# A nanobody against a Bacteroidota RNA-binding protein

The target is an RNA-binding protein from Bacteroidota.

Target sequence: MKNTNRSFDAKSLKNILKSFVSQRSLQKGMTNVRVCNAWKDVMGENVFKYTTQIRFSRKTLFIGIKSAALGMELSYKTDIIIKKMNTHLNGDYVNKIIIR

Starting nanobody, numbered sequentially along its chain: QVKLEESGGGLVQAGGSLRLSCAASGSISSNYTMGWFRQAPGKEREFVADIFFGEGHTYYADSVKGRFTIYRDNYKNTVYLQMNSLKPEDTAVYYCNAFDFSRARGYWGQGTQVTVSS

Predicted complex (target, then binder):
């Protein structure tokens, strides 16, 4: 049990740091899911069918669109889409959308 | 099938005002935007202003912010662009655009000429 206490001090700190990193990683994953669902809900099923990638990082949403014509149409509307998405998310989550 | 019809273009002196109208006819869903693009001779078509017909969210190009106002008719699928403090560089063909998110489809009008003389 003494080894557990000494190991506990060093191992406790390491385990606390691992738990903190894991919780942060889970929170990022949950935010990505919420943003991905918001994209589908705001844009509708047909735009979502053309969506090949959804990646969210540092308040920037990166969207892949398999149709160049649809991508161009959407790229002119990114700021109004941001407003609708943030209203849907009930918060100021998205600052920028990049369509590629 | 959606048809867009613009009106209200014309010739105006610099500093003057014009109001453009665009009426959408045909079957369009409740989840859509309407807005305006413009194209000057020899230039690419550029965004001017957009409105989301659901909650009325608007967005403007920086070059027109504070001078142009987009708004909608409460009773029909019609959008207006009030253009104040017009400058010669606002001279272009103005195109109405609609995008139906439920159909993932965009529609364009034929355009209306706006000419601002110095």
């Amino acid at each position: 049990m003494k080894n557990t206490n000494r190991s506990f001090d060093a191992k406790s700190l390491k385990n606390i740091l691992k738990s903190f990193v894991s919780q942060r990683s889970l929170q990022k994953g949950m935010t990505n899911v919420r943003v991905c669902n918001a994209w589908k809900d705001v844009m509708g099923e047909n735009v979502f069918k053309y969506t090949t990638q959804i990646r969210f990082s540092r308040k920037t949403l990166f969207i892949g669109i398999k149709s160049a014509a649809l991508g161009m149409e959407l790229s002119y509307k990114t700021d109004i889409i941001i407003k609708k998405m943030n209203t849907h998310l009930n918060g100021d989550y998205v600052n920028k959308i990049i369509i590629r | 099938q959606v048809k867009l019809e613009e009106s209200g273009g014309g010739l105006v002196q610099a500093g003057g005002s014009l109001r453009l109208s665009c009426a959408a006819s045909g079957s369009i869903s409740s989840n859509y935007t309407m807005g305006w693009f413009r194209q000057a001779p020899g230039k690419e078509r550029e965004f001017v202003a957009d409105i989301f017909f659901g909650e009325g969210h608007t967005y403007y190009a920086d070059s027109v912010k504070g001078r142009f106002t987009i708004y909608r008719d409460n009773y029909k699928n019609t959008v207006y662009l009030q253009m104040n403090s017009l400058k010669p560089e606002d001279t272009a063909v103005y195109y109405c655009n609609a995008f139906d998110f439920s159909r993932a489809r965009g529609y364009w009008g034929q355009g209306t000429q706006v000419t601002v003389s110095s």

Every structure and every statement about binding here comes from computation, not measurement.

## CDR2 and the neighbouring loops

The first design combines N31S, I51D, E55Q and F101P. In the starting nanobody, F101 in CDR3 rests against target M43 and I81, N31 and I51 graze target V42 and I80 respectively, and E55 has no lasting partner. Predicted binding is greatly reduced, and the parent sequence, the best so far, is kept. No reliable complex emerges. Proline removes an aromatic ring and constrains the loop, but any of the four replacements could contribute.

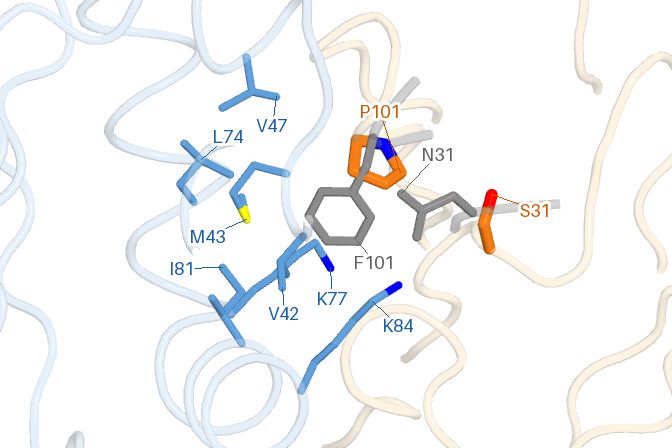
F101P and N31S overlaid on the parent pose near target V42, M43 and I81, with old side chains gray, new ones orange and target residues blue. In every panel, a dashed line is a polar contact in that particular model; the text counts only contacts that most of the models share.

H57Y changes a CDR2 histidine lying against target K83 and K84. The replacement is predicted to be advantageous and enters the parent sequence. The tyrosine meets target T87, which suggests that its longer side chain reaches farther along the helix.

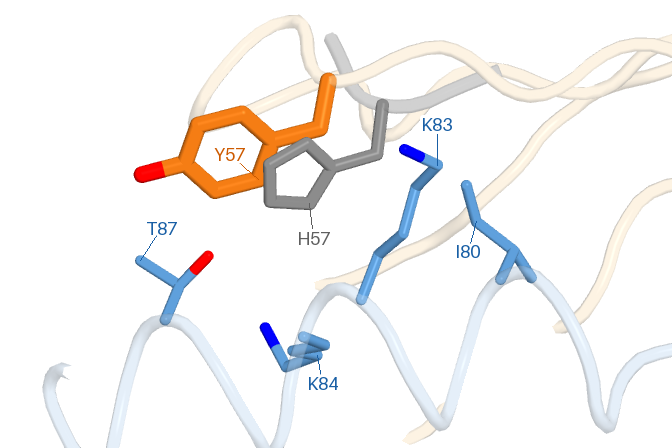
H57Y beside target K83, K84 and T87.

Next door, T58Y enlarges a residue that only brushes target K83. Predicted binding is essentially unchanged, so threonine stays. The tyrosine makes the same marginal contact, and binder E55 loses a salt bridge to target K84. The ring apparently finds little surface to cover.

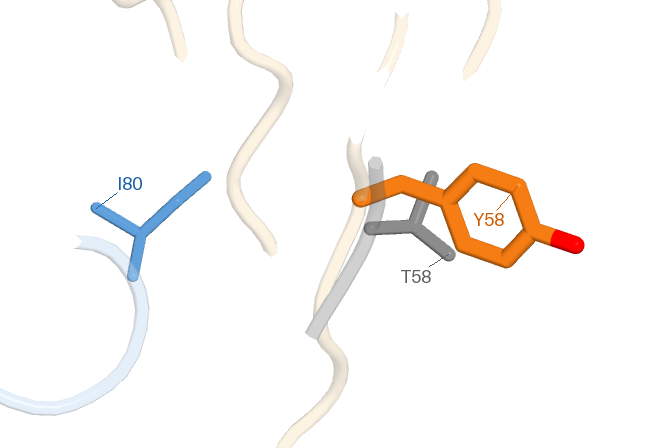
T58Y with target I80.

G35E adds an acidic side chain at a CDR1 position with no persistent target contact. Predicted affinity decreases sharply, and the binding mode becomes uncertain. This replacement alone is responsible, perhaps because glutamate needs more room and solvent than the site offers.

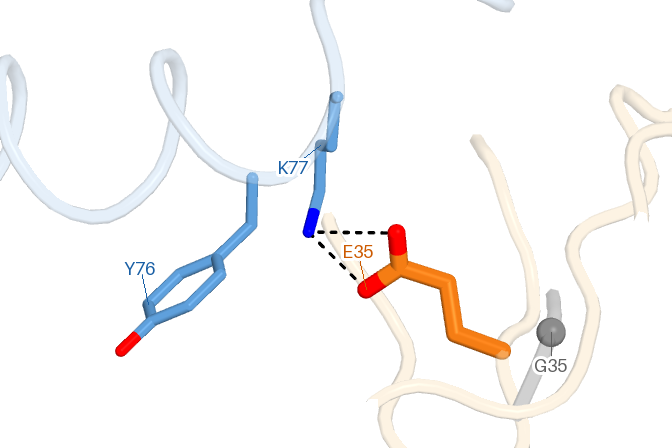
G35E near target Y76 and K77.

N31W, T33Y, D50W and F101M come together. In the parent sequence, N31 hydrogen-bonds to target K84, T33 and D50 hold target K77 by a hydrogen bond and a salt bridge, and F101 covers target M43 and I81. The set is predicted to be highly damaging and yields no dependable pose. Bulky rings in place of the lysine's small polar partners are one plausible cause.

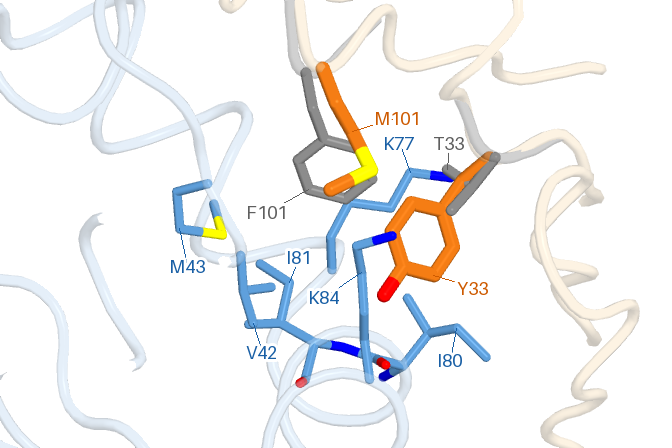
F101M and T33Y overlaid on the parent pose near target M43, K77 and I81.

T58P and A104T alter a light contact with target K83 and a CDR3 alanine nestled among target N46, V47 and L70. Predicted binding is much reduced, with no settled arrangement of the chains. Proline may distort CDR2, or branched threonine may crowd a space suited to a methyl group.

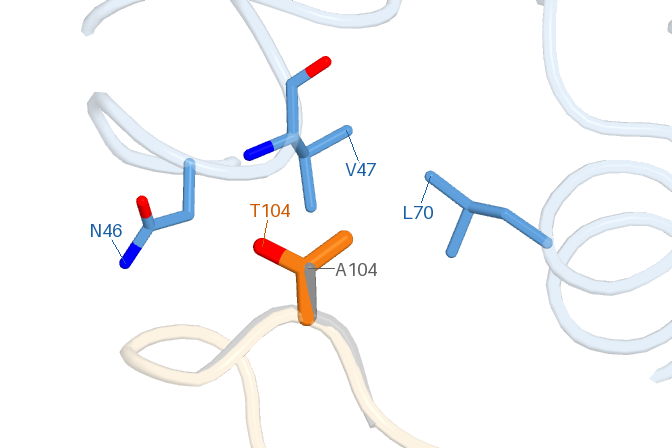
A104T overlaid on the parent pose among target N46, V47 and L70.

Y59V and R103A shorten a CDR2 tyrosine touching target D79 and a CDR3 arginine skimming target N46. Predicted affinity increases greatly, and both replacements are carried forward. V59 contacts target D79, I80 and K83, A103 remains peripheral, and binder N97 gains a backbone hydrogen bond with target K77. Compact valine may seat better against the helix, and removing arginine may ease the approach to a lysine-rich surface. Their contributions cannot be separated.

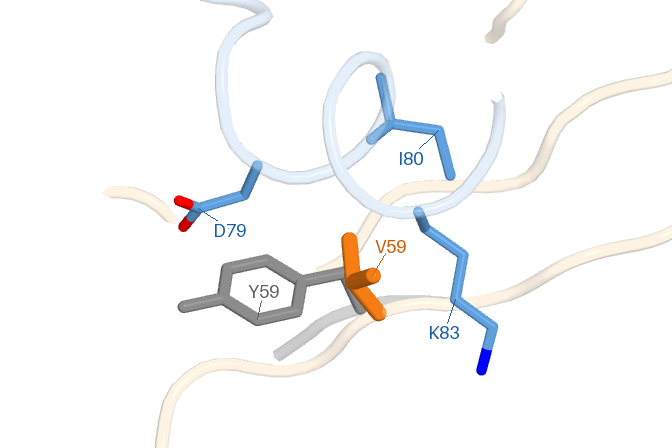
Y59V against target D79, I80 and K83.

## CDR3 and the surface around target E73 and K77

A98S and G106I modify CDR3 residues at the fringes of target K77 and E73, respectively. The pair is predicted to be very damaging. I106 reaches target E73 and Y76, but binder F99 and W108 lose their packing and hydrogen bond with that glutamate, and N97 loses its backbone bond with target K77. The added bulk may displace more useful contacts than it supplies.

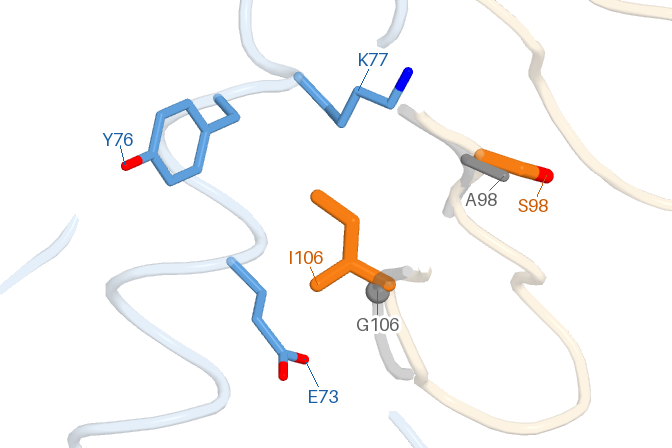
G106I and A98S near target E73, Y76 and K77.

Another design joins Y57E, F101Y, A104V and G106L. The original residues touch, in order, target K83, K84 and T87; M43 and I81; N46, V47 and L70; and, faintly, E73. Predicted affinity decreases steeply. The nanobody shifts: E57 pairs with target K84, Y101 moves to target E73 and K77, and several contacts with target I80 vanish. Binder D50 ends up near target E73, so repulsion and lost packing may outweigh the new bonds.

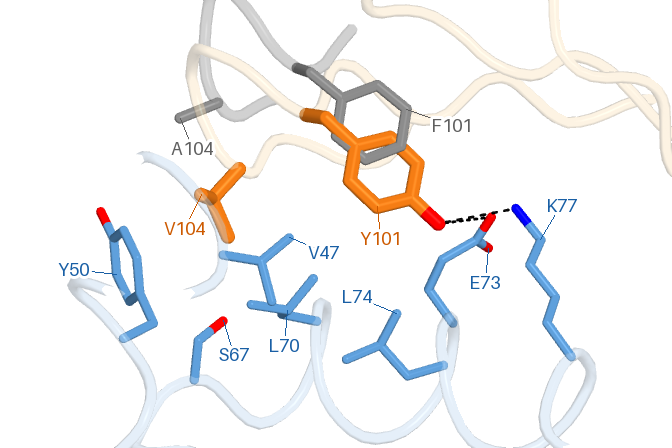
F101Y and A104V near target Y50, L70, E73 and K77, with the parent overlaid on the new pose.

F99H and S102G replace a ring surrounded by target V47, L70, E73, L74 and K77, and a serine whose backbone bonds to target N46. Predicted binding is strongly reduced. Glycine preserves the backbone bond, whereas histidine retains only target L74 and K77. A smaller, polar ring probably suits this largely hydrophobic patch poorly, although glycine could also loosen the loop.

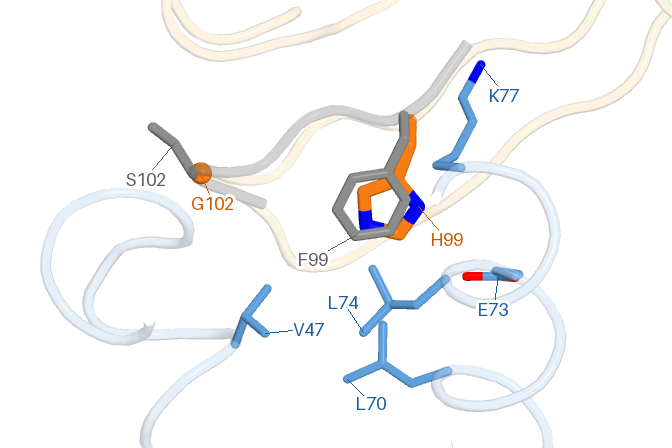
F99H and S102G with target V47, L70 and L74.

G35D, N97T, G106S and Y107S are tried together. N97 hydrogen-bonds to target K77, which G35 just reaches, while G106 and Y107 graze target E73. The combination is predicted to be severely damaging. D35 forms a salt bridge to target K77, but binder D50 loses its own and T97 disengages. The new acid also lies near target E73, so it likely adds repulsion while merely exchanging one ion pair for another.

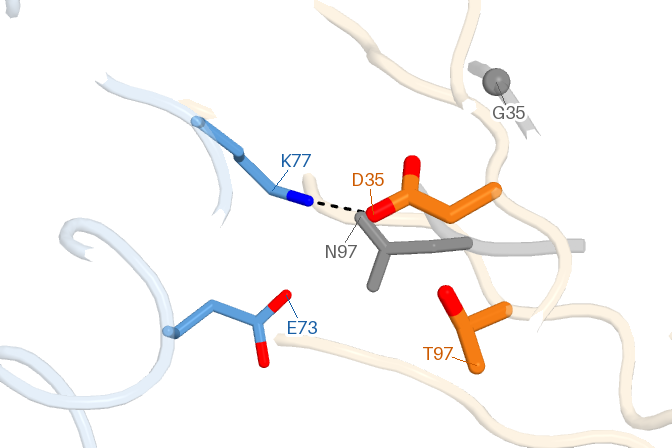
G35D and N97T beside target E73 and K77.

N31Y, D50N, N97D and Y107H change two partners of target K77, the salt-bridging D50 and hydrogen-bonding N97, along with slight contacts to target V42, K84 and E73. Predicted affinity decreases markedly, and the complex cannot be placed with confidence. The lysine may need its counter-charge in a particular position, though the outer replacements could also matter.

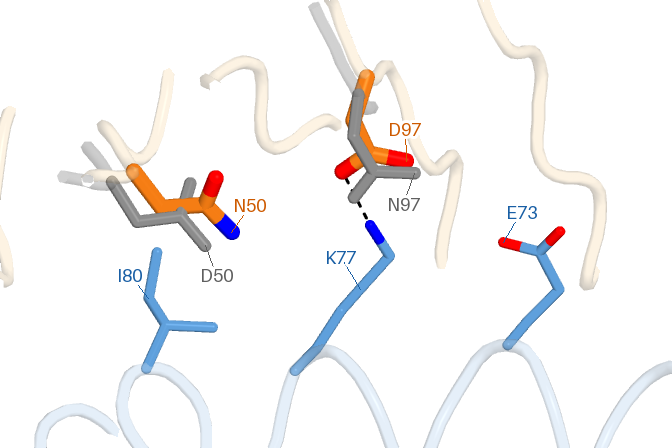
N97D and D50N near target E73, K77 and I80.

## The loops facing target M43, I80 and K84

N31D, V59L, F101G and A104D span all three loops. N31 is marginal, but V59 lies on target D79, I80 and K83, F101 on target M43 and I81, and A104 on target N46, V47 and L70. Predicted binding is greatly reduced, leaving no trustworthy pose. Removing a ring and pushing a charge toward nonpolar residues are both plausible costs.

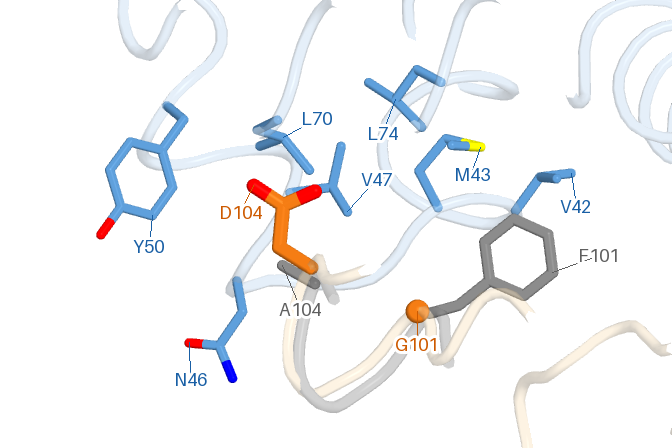
A104D and F101G overlaid on the parent pose near target M43, V47 and L70.

F52D, Y57S, F101Y and G106A follow. F52 leans on target I80 and K84, Y57 on target K83, K84 and T87, and F101 on target M43 and I81, while G106 skims target E73. Predicted binding is improved, and all four join the parent sequence. D52 keeps its neighbours and adds a salt bridge to target K84, Y101 contacts target M43 and K84, and A106 settles against target E73. S57 makes only light contact, and binder T33, N97 and F99 each lose an interaction with target K77. Charge pairing and a close-fitting methyl group may compensate, but no replacement can be credited alone.

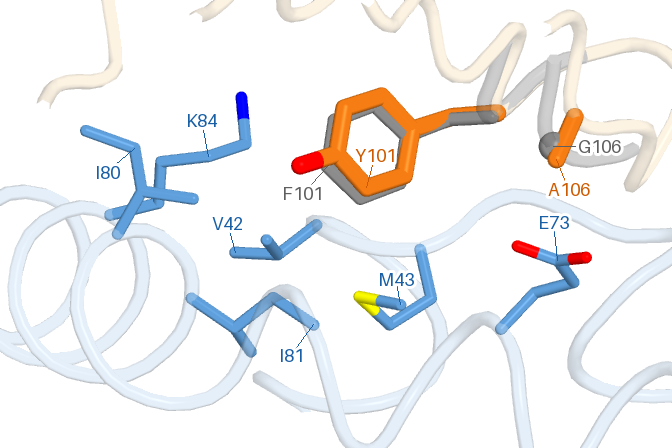
F101Y and G106A with target M43, E73 and K84.

D52N and Y101N put amides in place of the acid paired with target K84 and the ring against target M43 and K84. This is predicted to be highly damaging, and no clear binding mode remains. Asparagine offers neither the charge nor the broad surface, which probably leaves this patch poorly held.

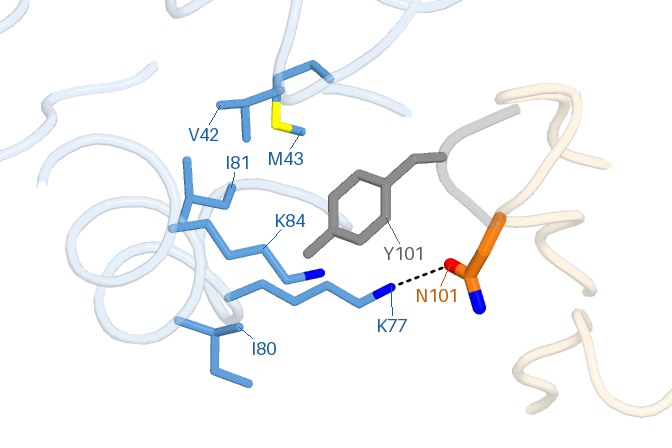
Y101N near target M43, I81 and K84.

D50G, Y101D, S102D and A106D affect, respectively, the salt bridge to target K77, packing on target M43 and K84, the backbone bond to target N46 and the contact with target E73. Predicted affinity decreases drastically, without a credible complex. Likely liabilities include the missing ion pair, the missing ring and an acid placed beside the target's glutamate.

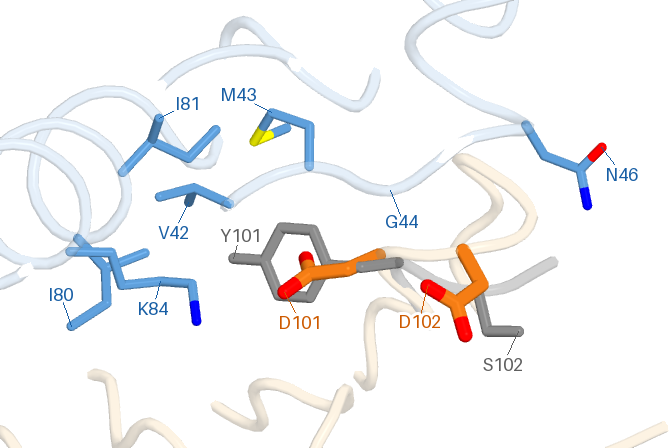
Y101D and S102D overlaid on the parent pose near target M43, N46 and K84.

The next design carries T33L, S57T, S102H and A103L. T33 rests on target I80, S57 brushes target I80 and K83, and S102 bonds through its backbone to target N46, which A103 scarcely reaches. Predicted binding is reduced. L33 adds contact with target K77, T57 lies against target K83 and K84, and H102 keeps the backbone bond, while binder D52 leaves target I80. These mostly added contacts do not explain the result.

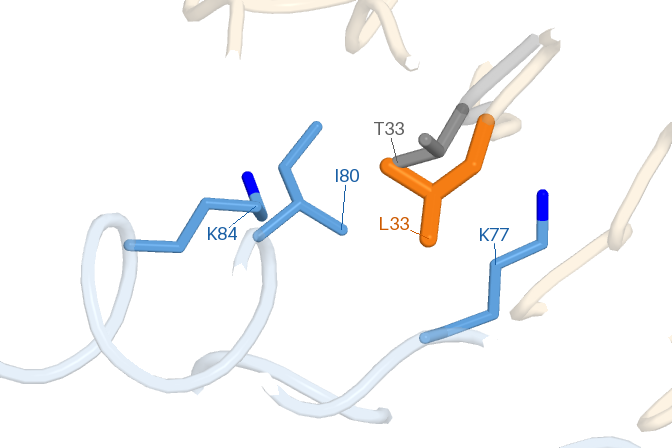
T33L beside target K77, I80 and K84.

E55A, S57V, N97D and Y101L are combined. Beforehand, E55 touches target T87, S57 grazes target I80 and K83, N97 bonds to target K77, and Y101 covers target M43 and K84. The set is predicted to be very damaging, even though D97 gains a salt bridge to target K77. L101 keeps only target M43, A55 loses contact, and binder F99 leaves target V47. The extra ion pair apparently cannot repay the lost packing.

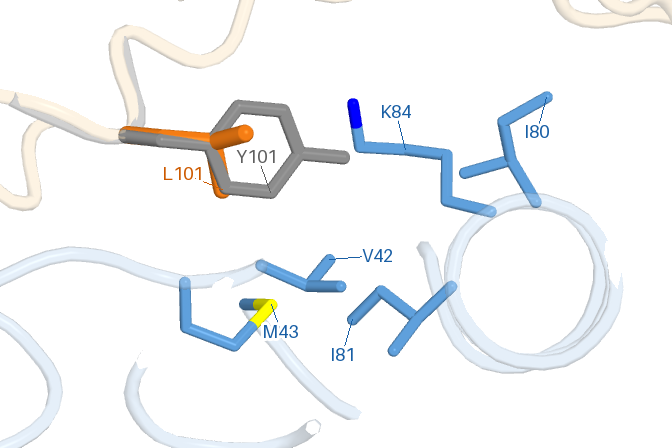
Y101L with target M43, I81 and K84.

V59N, Y101L, S102N and A106H replace residues that meet, in order, target D79, I80 and K83; M43 and K84; N46; and E73. Predicted affinity decreases sharply, and the pose is unresolved. A polar group against target I80, loss of the ring and crowding near target E73 may each contribute.

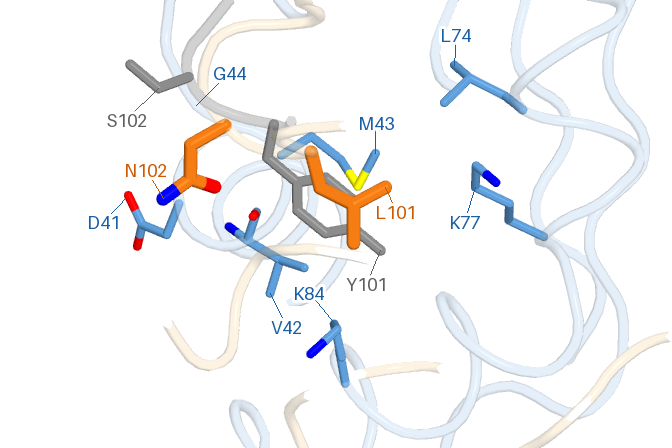
Y101L and S102N near target V42, M43 and K84.

## The interface as a whole

The best design carries F52D, H57S, Y59V, F101Y, R103A and G106A. Its interface is modelled with confidence, and its predicted binding is greatly improved over the start.

Final sequence: QVKLEESGGGLVQAGGSLRLSCAASGSISSNYTMGWFRQAPGKEREFVADIDFGEGSTVYADSVKGRFTIYRDNYKNTVYLQMNSLKPEDTAVYYCNAFDYSAARAYWGQGTQVTVSS

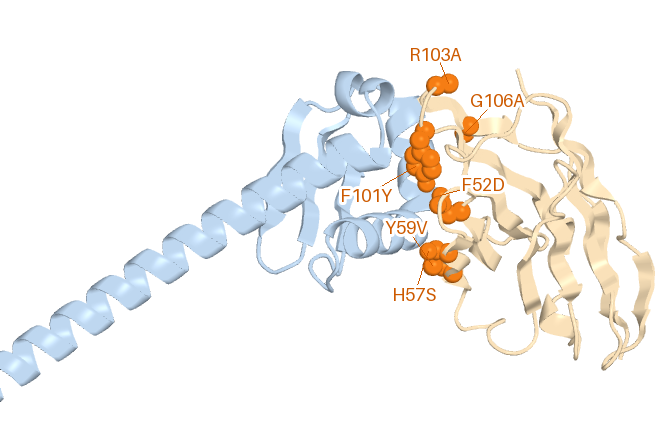
The final complex, with the target pale blue, the binder pale orange and side chains that differ from the start as orange spheres.

The predictions favor a binder that covers the nonpolar parts of the target's helices and gives its lysines well-placed partners. Binder D50 and N97 supply an acid and a neutral amide for target K77, while D52 pairs with target K84. Phenylalanine at binder position 99 covers target V47, L70 and L74, and an aromatic ring at 101 covers target M43. Compact residues suit the closer approaches: valine at binder position 59, alanine at 104, glycine or alanine at 106, and glycine at 35. Framework F37 and W108 complete the surface at target Y76 and E73.

The predictions disfavor acids at binder positions 35 and 97, loss of the ring at 101, histidine at 99, and bulk at 104 or 106, although most of this evidence comes from combined replacements. A new salt bridge is not expected to help if it comes at the expense of the surrounding packing.